# Reading a helical surface: a nanobody against an Acetobacter HEPN AbiU2-like domain protein

## The site and the starting nanobody

How does a binder hold a surface that is greasy in one place and polar a short way along? That is the problem here. The site lies mostly on helices of the target. L15, L16 and Y19 offer hydrophobic and aromatic surface. Nearby, D22 brings a negative charge, while T23, Q26, H126 and N130 can form hydrogen bonds. A good binder must match each patch with the right kind of side chain without crowding its neighbors.

The target is a HEPN AbiU2-like domain-containing protein from Acetobacter, and the sequence shown may be one domain of it.

Target sequence: MTISEEEGAYANRYLLFVYCLDTLAQDAIEQCRILQYYNVAWELKNDSLIDGYNTLSTGEKYLTSDQKYLIKTLLQNIENIPDEIINATNTRENHLKTMNDPVWTPLRFEARKLLDILAMETQRVHRLLNMDP

The binder is a nanobody, a single antibody domain that makes contact through three loops (CDR1, CDR2 and CDR3) and parts of its framework.

Starting nanobody sequence: QVQLQESGGGLVQAGGSLRLSCAASGSISSILFMGWYRQAPGKEREFVAAIYTNGLTYYADSVKGRFTISRDNAKNTVYLQMNSLKPEDTAVYYCAVVKKDNVLNPYWGQGTQVTVSS

A model of the two together, with the target as the first chain:
Amino acid sequence: MTISEEEGAYANRYLLFVYCLDTLAQDAIEQCRILQYYNVAWELKNDSLIDGYNTLSTGEKYLTSDQKYLIKTLLQNIENIPDEIINATNTRENHLKTMNDPVWTPLRFEARKLLDILAMETQRVHRLLNMDP
Amino acid sequence: QVQLQESGGGLVQAGGSLRLSCAASGSISSILFMGWYRQAPGKEREFVAAIYTNGLTYYADSVKGRFTISRDNAKNTVYLQMNSLKPEDTAVYYCAVVKKDNVLNPYWGQGTQVTVSS
Repeated sequence: MTISEEEGAYANRYLLFVYCLDTLAQDAIEQCRILQYYNVAWELKNDSLIDGYNTLSTGEKYLTSDQKYLIKTLLQNIENIPDEIINATNTRENHLKTMNDPVWTPLRFEARKLLDILAMETQRVHRLLNMDP
Repeated sequence: QVQLQESGGGLVQAGGSLRLSCAASGSISSILFMGWYRQAPGKEREFVAAIYTNGLTYYADSVKGRFTISRDNAKNTVYLQMNSLKPEDTAVYYCAVVKKDNVLNPYWGQGTQVTVSS
């Protein structure tokens, strides 16, 4: 069965968003290791918002109401991270200090919970990749 | 262009174990995940397991608790440890690499046969 362009666009954004969720769920040391070539907090916020809202906009008919609600809630909480944290000076020492800020703790919990709630959809999207383009 | 080299398939008795390996080379920057799919005769290819570059793993329900995916980042190599094998696991196992910039077009290996005898 050939995947539609619409579902293909969703699947692309969804898997990128799953990558963001897993990174959000990691502790500060691991987040800094994963994003070591970037401004860690800025990049994690920016990628999560881009891929998350694109997942919502393309995923209307693939996500349940509960899944959409939890995604939107997480994205709104990410938007509310204080600018002082996101725009900290881009040095490795500041990256770790920034990601150890308590603001990230509830976001880590939310991301872990969302990964669990999305587990069946993630498996379904992986199965789409074995279809002919 | 990504090149995939699979190994580790073979014939094994039910309850036995095998370890599959897949080494990726070529244009291997921007990998999102590496994984394993399988295809039994007369069936569609199905997802088995995936491991993302950040360490996140996923498994099909039929293999959870029996199969473990892992990777060696330095060698860009993914492994599938298959324990408690059943005749139903008999299939050609394909390695897949998915890149962030082209998620819908995986690179596929040639496949390695796994046969589980009773």

Residues are numbered sequentially along each chain as shown, not by an antibody scheme. Structures and outcomes alike are computed predictions; nothing here was measured in a laboratory.

In the starting model, the binder's L32 in CDR1 packs against target Y19, and F33 against H126 and L129. In CDR2, Y52 hydrogen-bonds to H126, and N54 bonds with Y19, D22 and T23. In CDR3, K100, V103 and L104 cover L16, Y19, N12, L15 and G8. Framework residues Y37, R45, F47 and W108 reach H126, R127, L129 and N130.

Each mutant below is compared with the running best, which at first is the starting nanobody.

## CDR2 beside D22 and H126

Could L56→R together with Y58→V, both in CDR2, boost the binding of the nanobody to the target?

Result: No, predicted binding stays about level. L56 packs on target D22; R56 still does, and adds a salt bridge to D22 and contact with L115. Y58 touches V18, T122 and H126, and V58 keeps only the last two. Arginine's positive charge suits D22, so a gain there may be offset by the smaller side chain at 58, though the pair can't be separated. The running best stays as it was.

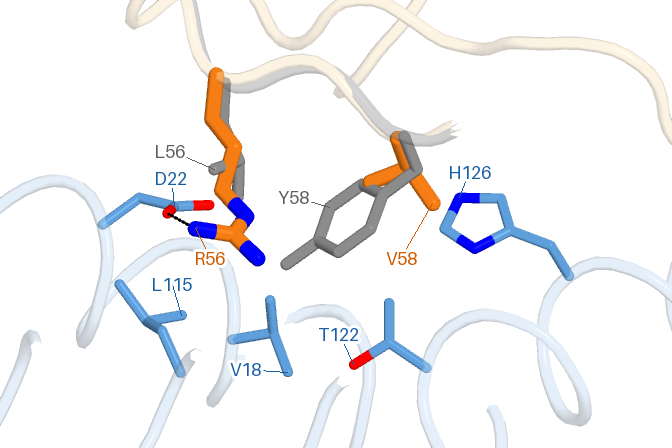
L56→R and Y58→V with target residues V18, D22, L115, T122 and H126; old side chains are gray, new ones orange and target residues blue. Throughout, dashed lines are the polar contacts of just the one model drawn; the text follows the consensus of the predictions, so the two can differ.

Statement: T53→K in CDR2 plus N105→G in CDR3 would impair recognition of the target. True?

Result: True, recognition is predicted to be impaired, and by a large margin. Before the change, T53 only grazes target Y19 and N105 has no lasting contact. The mutant yields no dependable model of the bound state, so its new contacts can't be read. Lysine is longer than threonine and charged, which may suit the space near Y19 poorly, but either mutation could be responsible. The running best is unchanged.

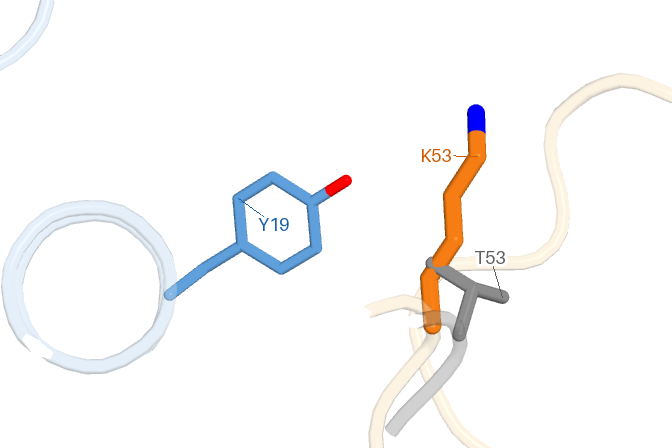
T53→K, laid onto the earlier design's pose, with target residue Y19.

Would swapping the running best for the L56→V variant, a single CDR2 mutation, improve our hit against the target?

Result: Yes, a large predicted improvement. V56 packs on D22 just as L56 does, so the contacts at this position don't explain the gain. The changes lie elsewhere: Y52 now packs on Y19, and the backbones of K100 and N102 hydrogen-bond to N12, while Y58 loses V18. Valine is smaller than leucine, which may let the loops settle differently. This mutant becomes the running best, so V56 is carried forward.

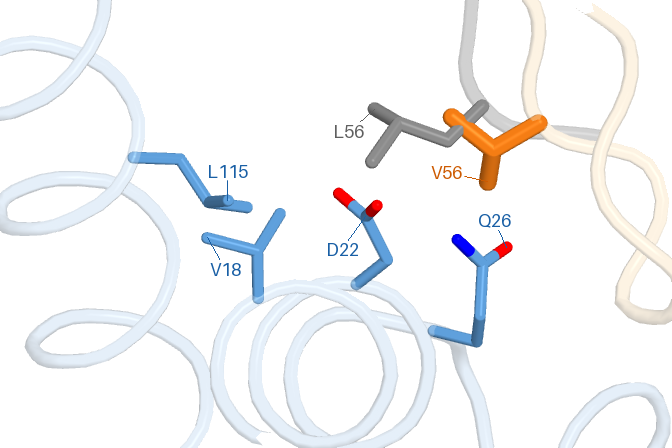
L56→V with target residues V18, D22, Q26 and L115.

Does Y58→V, now made alone in CDR2, weaken the interaction between the nanobody and the target?

Result: Yes, it is predicted to weaken the interaction. In the running best, Y58 hydrogen-bonds to D22 and packs on T122 and H126; V58 keeps only T122. F47 gains R127, K100 gains Y19 and the D61 backbone bonds to Q123, but the T53 bond to Y19 and both CDR3 backbone bonds to N12 are gone. Valine has no side-chain group to hydrogen-bond with D22, which probably contributes to the drop. Y58 stays in the running best.

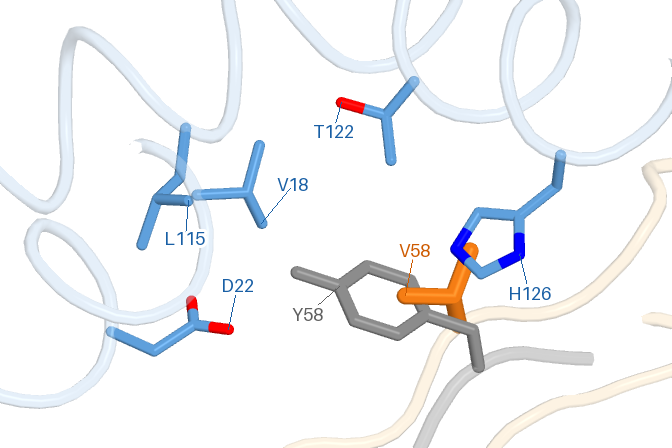
Y58→V with target residues V18, D22, L115, T122 and H126.

## The base of CDR3 and its neighbors

Quick sanity check on V98→S, at the start of CDR3: gain, loss, or wash?

Result: Loss, by prediction. V98 makes only slight contact with target L129, and S98 makes no lasting contact at all. Around it, L32 lets go of L15, F33 of H126, and the R45 backbone of its bond to N130. New contacts from Y37 and R45 to M131, and from V103 to L16, don't appear to compensate. Serine is smaller and more polar than valine, so it is likely a poorer neighbor for L129. The running best keeps V98.

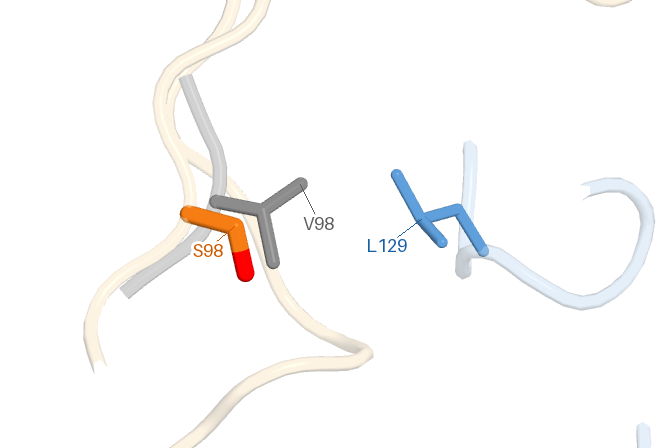
V98→S with target residue L129.

Could A50→V in CDR2, combined with P106→Y in CDR3, boost the binding of the nanobody to the target?

Result: No, the pair is predicted to reduce binding, and by a lot. In the running best, A50 lightly touches H126 and P106 lightly touches L129. The mutant's bound arrangement can't be modelled reliably, so there are no new contacts to compare. Both replacements are bulkier than the originals, and crowding is a reasonable guess, but nothing here shows which one matters more. The running best is kept.

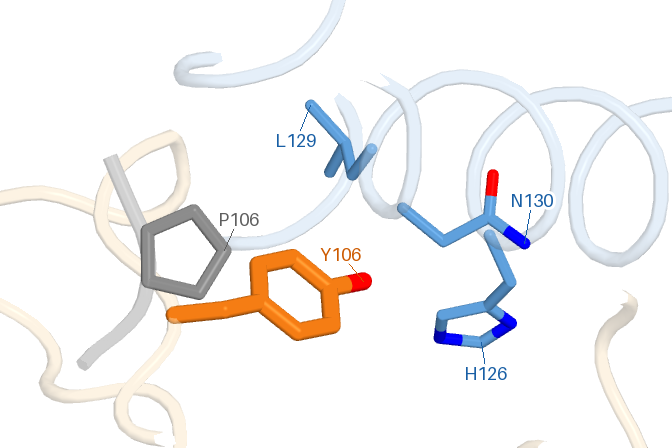
P106→Y with target residues H126, L129 and N130.

## CDR2 again, and the edge of CDR1

Statement: N54→A, in CDR2, would impair recognition of the target. True?

Result: Not true; recognition is predicted to improve. N54's side chain bonds to the backbone of Y19, and the residue also bonds to T23 and packs on Y19 and I34. A54 gives those up, but its backbone bonds to D22 and Q26, and it packs on both. G55's backbone also bonds to D22, Y52 reaches V18, and T53 packs on Y19. T53's bond to Y19, Y58's to D22 and K100's to N12 are lost. Alanine's small size may let the loop sit closer, trading side-chain bonds for backbone ones. A54 joins V56 in the new running best.

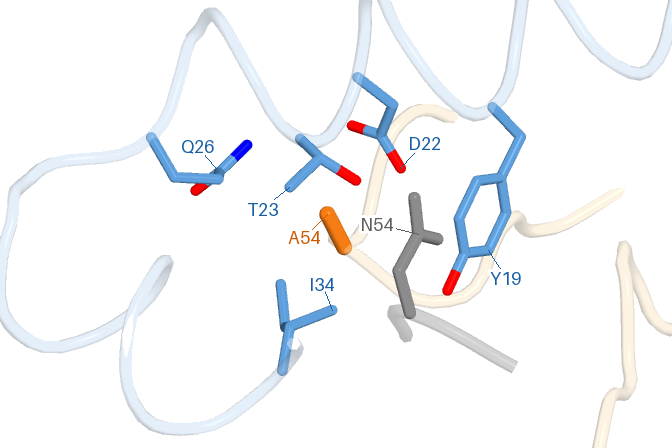
N54→A with target residues Y19, D22, T23, Q26 and I34.

Would swapping the running best for the Y58→V variant improve our hit, now that position 54 is alanine?

Result: No, it's predicted to be a lateral change. Y58 now packs on V18, A119, T122 and H126; V58 keeps T122 and H126 and adds Q123. F47 gains Q123, Y52 gains D22 and V56 gains L115, while A54's backbone loses Q26. The same mutation looked harmful when N54 was present. One difference is that Y58 no longer has a hydrogen bond to D22 to lose, which may explain the milder outcome. The running best retains Y58.

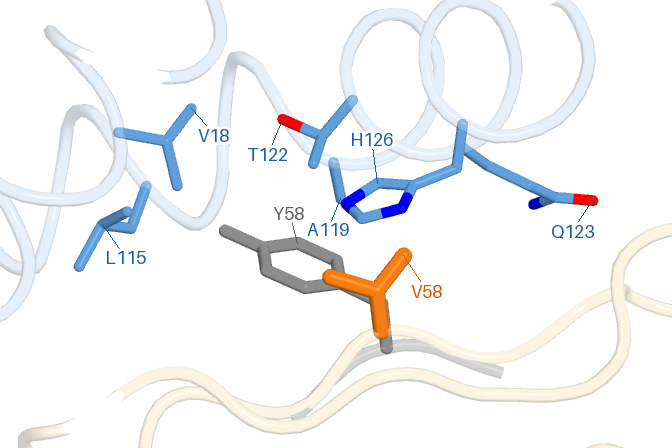
Y58→V with target residues V18, L115, A119, T122, Q123 and H126.

Does Y58→T, at the same CDR2 position, weaken the interaction between the nanobody and the target?

Result: No, the interaction is predicted to be essentially unaffected. T58 holds T122 and H126 but gives up V18 and A119. In return, Y52 packs on D22, V56 packs on L115 and the D61 backbone bonds to Q123. Threonine is much smaller than tyrosine, so these neighboring contacts may offset what the ring loses. Y58 remains in the running best.

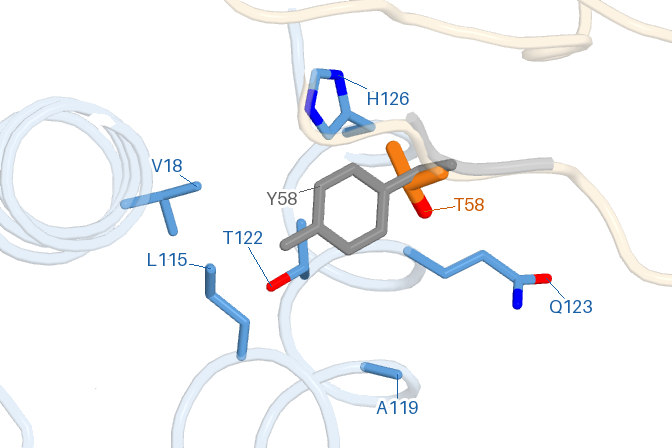
Y58→T with target residues V18, L115, A119, T122, Q123 and H126.

Quick sanity check on L32→E in CDR1 with Y52→I in CDR2: gain, loss, or wash?

Result: Loss, and a large one by prediction. L32 packs on target L15, L16 and Y19, while Y52 packs on V18 and H126 and hydrogen-bonds to H126. The double mutant has no trustworthy modelled pose, so its contacts are unknown. Glutamate would put a negative charge where leucine meets greasy residues, and isoleucine can't replace tyrosine's side-chain hydrogen bond. Either could contribute; the pair doesn't say how much. The running best stands.

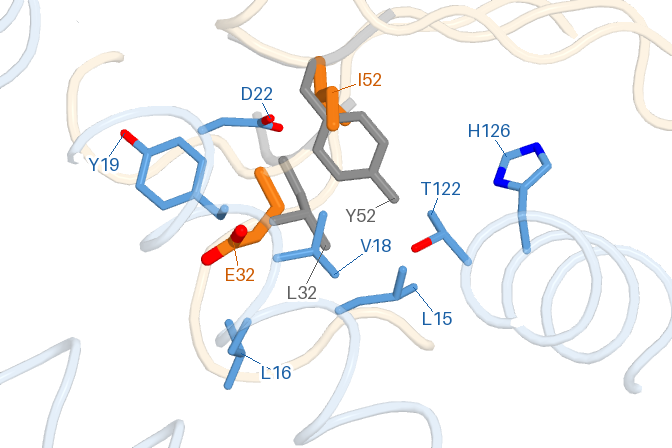
L32→E and Y52→I with target residues L15, L16, V18, Y19, D22, T122 and H126.

## The CDR3 tip and CDR1

Could L104→G, in CDR3, boost the binding of the nanobody to the target?

Result: No, predicted binding stays about level. L104 packs on G8 and N12, whereas G104 has just a faint contact with N12. Y58 also loses H126. Glycine has no side chain beyond a hydrogen, so leucine's packing here probably adds little to the predicted binding. L104 stays in the running best.

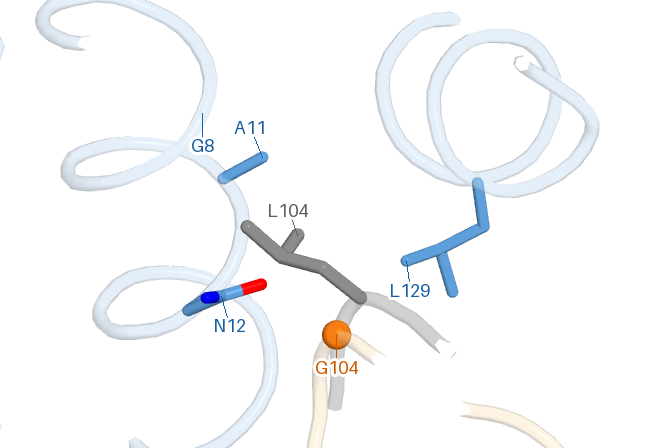
L104→G with target residues G8, A11, N12 and L129.

Statement: L104→Y would impair recognition of the target. True?

Result: True, recognition is predicted to be impaired. Y104 still packs on G8 but loses N12. Farther away, Y58 gives up H126 and the Y59 backbone its bond to Q123. Tyrosine is bulkier than leucine, and the site may not accommodate the ring without shifts elsewhere. The running best is unchanged.

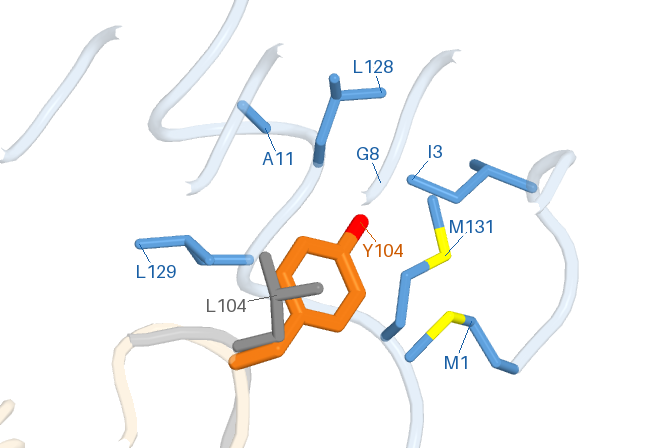
L104→Y with target residues M1, I3, G8, A11, L128, L129 and M131.

Would swapping the running best for the V103→M variant, also in CDR3, improve our hit against the target?

Result: No, a large predicted setback. V103 packs on N12, L15 and L16; M103 keeps N12 and L16 but loses L15. Methionine is also hydrophobic, so greasiness alone isn't enough; its longer side chain may fit less well. Still, one lost contact seems a thin explanation for so large a drop. V103 stays.

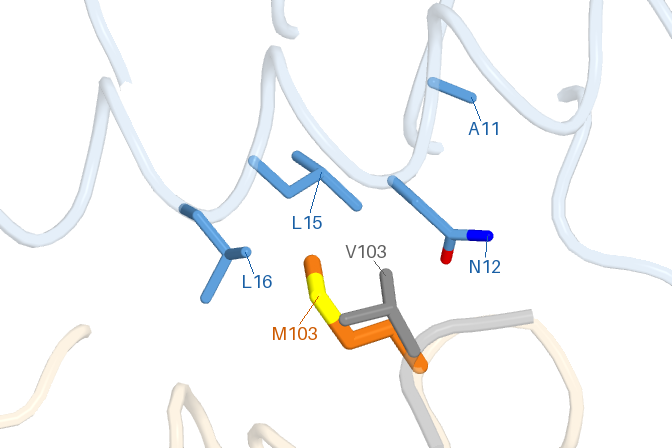
V103→M with target residues A11, N12, L15 and L16.

Does I31→V in CDR1, paired with L104→M in CDR3, weaken the interaction between the nanobody and the target?

Result: No, the interaction is predicted to be essentially unaffected. Position 31 brushes Y19 both before and after. M104 keeps N12 and exchanges G8 for A11 and L129, while Y37 loses N130. Methionine is hydrophobic like leucine, which may be why the exchange is tolerated, though the two mutations come as a pair. Neither is carried forward.

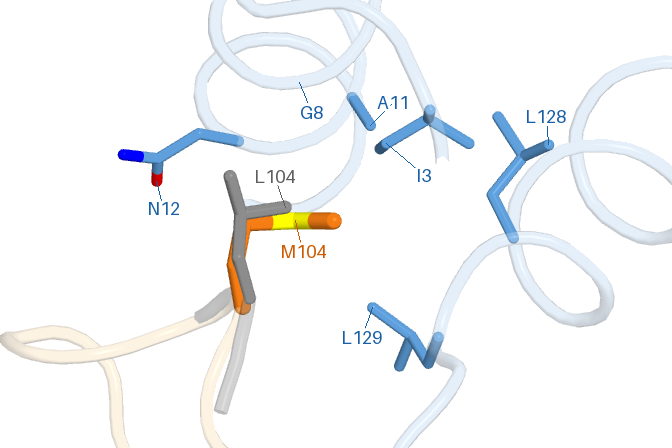
L104→M with target residues I3, G8, A11, N12, L128 and L129.

Quick sanity check on F33→A, in CDR1: gain, loss, or wash?

Result: Wash, by prediction. F33 packs on H126 and L129, and A33 has no lasting contact with the target. Y58 loses H126 too, but L104 picks up A11 and P106 picks up L129. Alanine is far smaller than phenylalanine, so the large ring appears dispensable here. The running best keeps F33 all the same.

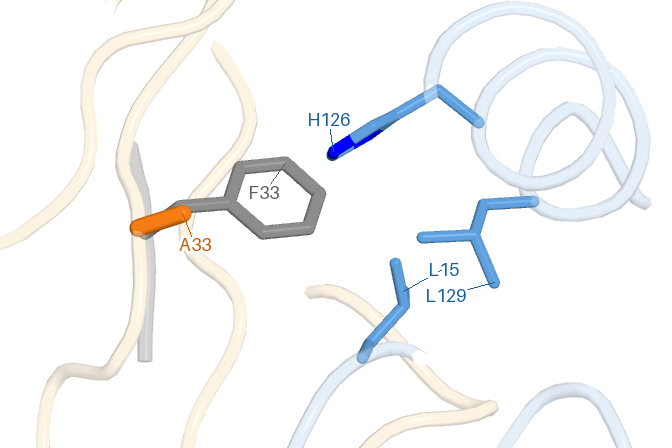
F33→A with target residues L15, H126 and L129.

Could L104→F, in CDR3, boost the binding of the nanobody to the target?

Result: No, it is predicted to reduce binding. F104 keeps G8, gains I3, A11 and L129, and loses N12. Meanwhile V103 loses both L15 and L16. The bulky ring may win its own contacts at its neighbor's expense, so a longer contact list is no guarantee of a better interface. L104 remains in the running best.

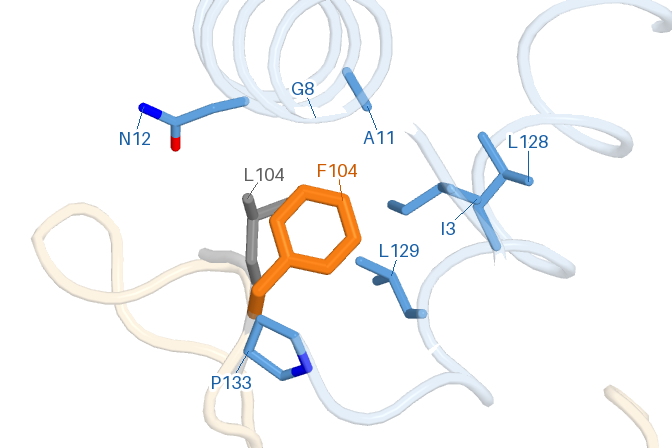
L104→F with target residues I3, G8, A11, N12, L128, L129 and P133.

Statement: S29→D together with F33→L, both in CDR1, would impair recognition of the target. True?

Result: Not true; recognition is predicted to improve. Position 29 has no lasting target contact before or after, and L33 merely skims H126, where F33 packed on H126 and L129. The gains are elsewhere: R45 adds a hydrogen bond to N130, Y58 packs on Q123 and L104 on A11. These may help, but the contacts at the mutated positions don't explain the improvement, and the pair leaves the credit undivided. Both mutations enter the running best.

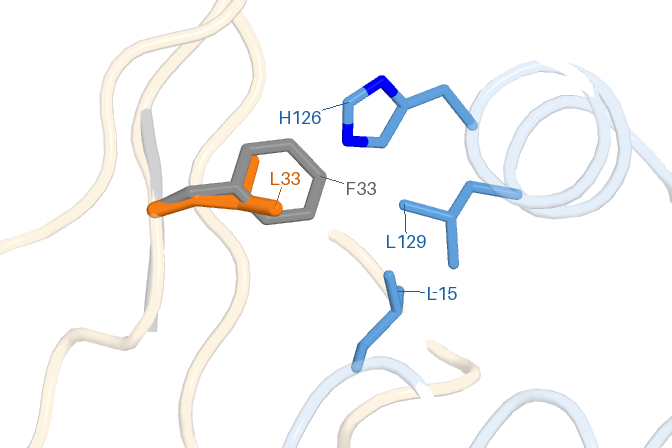
F33→L with target residues L15, H126 and L129.

## The finished interface

That last mutant is the overall best. It carries S29→D, F33→L, N54→A and L56→V, and is predicted to bind far better than the starting nanobody.

Final nanobody sequence: QVQLQESGGGLVQAGGSLRLSCAASGSIDSILLMGWYRQAPGKEREFVAAIYTAGVTYYADSVKGRFTISRDNAKNTVYLQMNSLKPEDTAVYYCAVVKKDNVLNPYWGQGTQVTVSS

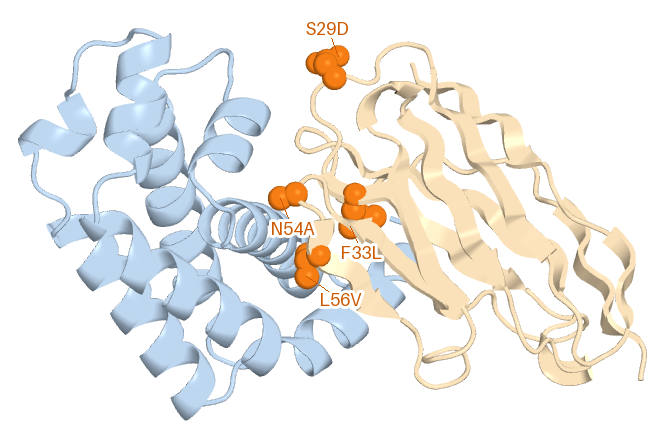
The whole final complex, with the target in pale blue, the binder in pale orange and the side chains that differ from the start as orange spheres.

## What this target wants from a binder

The predictions favor a compact CDR2 beside D22. Valine at 56 is preferred to leucine, and alanine at 54 to asparagine, with backbone hydrogen bonds to D22 and Q26 in the final model. Arginine at 56 forms a salt bridge to D22, but was tried only alongside Y58→V, with no net gain.

Position 58 depends on its surroundings. Tyrosine is favored over valine while N54 is present; once A54 is in place, valine and threonine do about as well. Y52 packs on V18 and H126 and hydrogen-bonds to H126, making an aromatic side chain with a polar group a sensible choice, although its only replacement came with L32→E.

Against L15, L16 and Y19, the binder presents hydrophobic L32 and V103. Valine at 103 is strongly preferred to methionine. A negative charge at 32 looks risky, with the same doubt about the paired change. Position 104 tolerates leucine or glycine, and methionine when paired with I31→V, but the bulky rings of tyrosine and phenylalanine are disfavored. At 33 a large ring seems unnecessary: alanine holds level, and leucine belongs to an improved pair. Valine at 98 is preferred to serine.

In the framework, Y37 and R45 hydrogen-bond to H126 and N130. They were never mutated, so keeping them is prudent rather than proven. The pairs T53→K with N105→G and A50→V with P106→Y are best avoided, though which member does the harm remains open.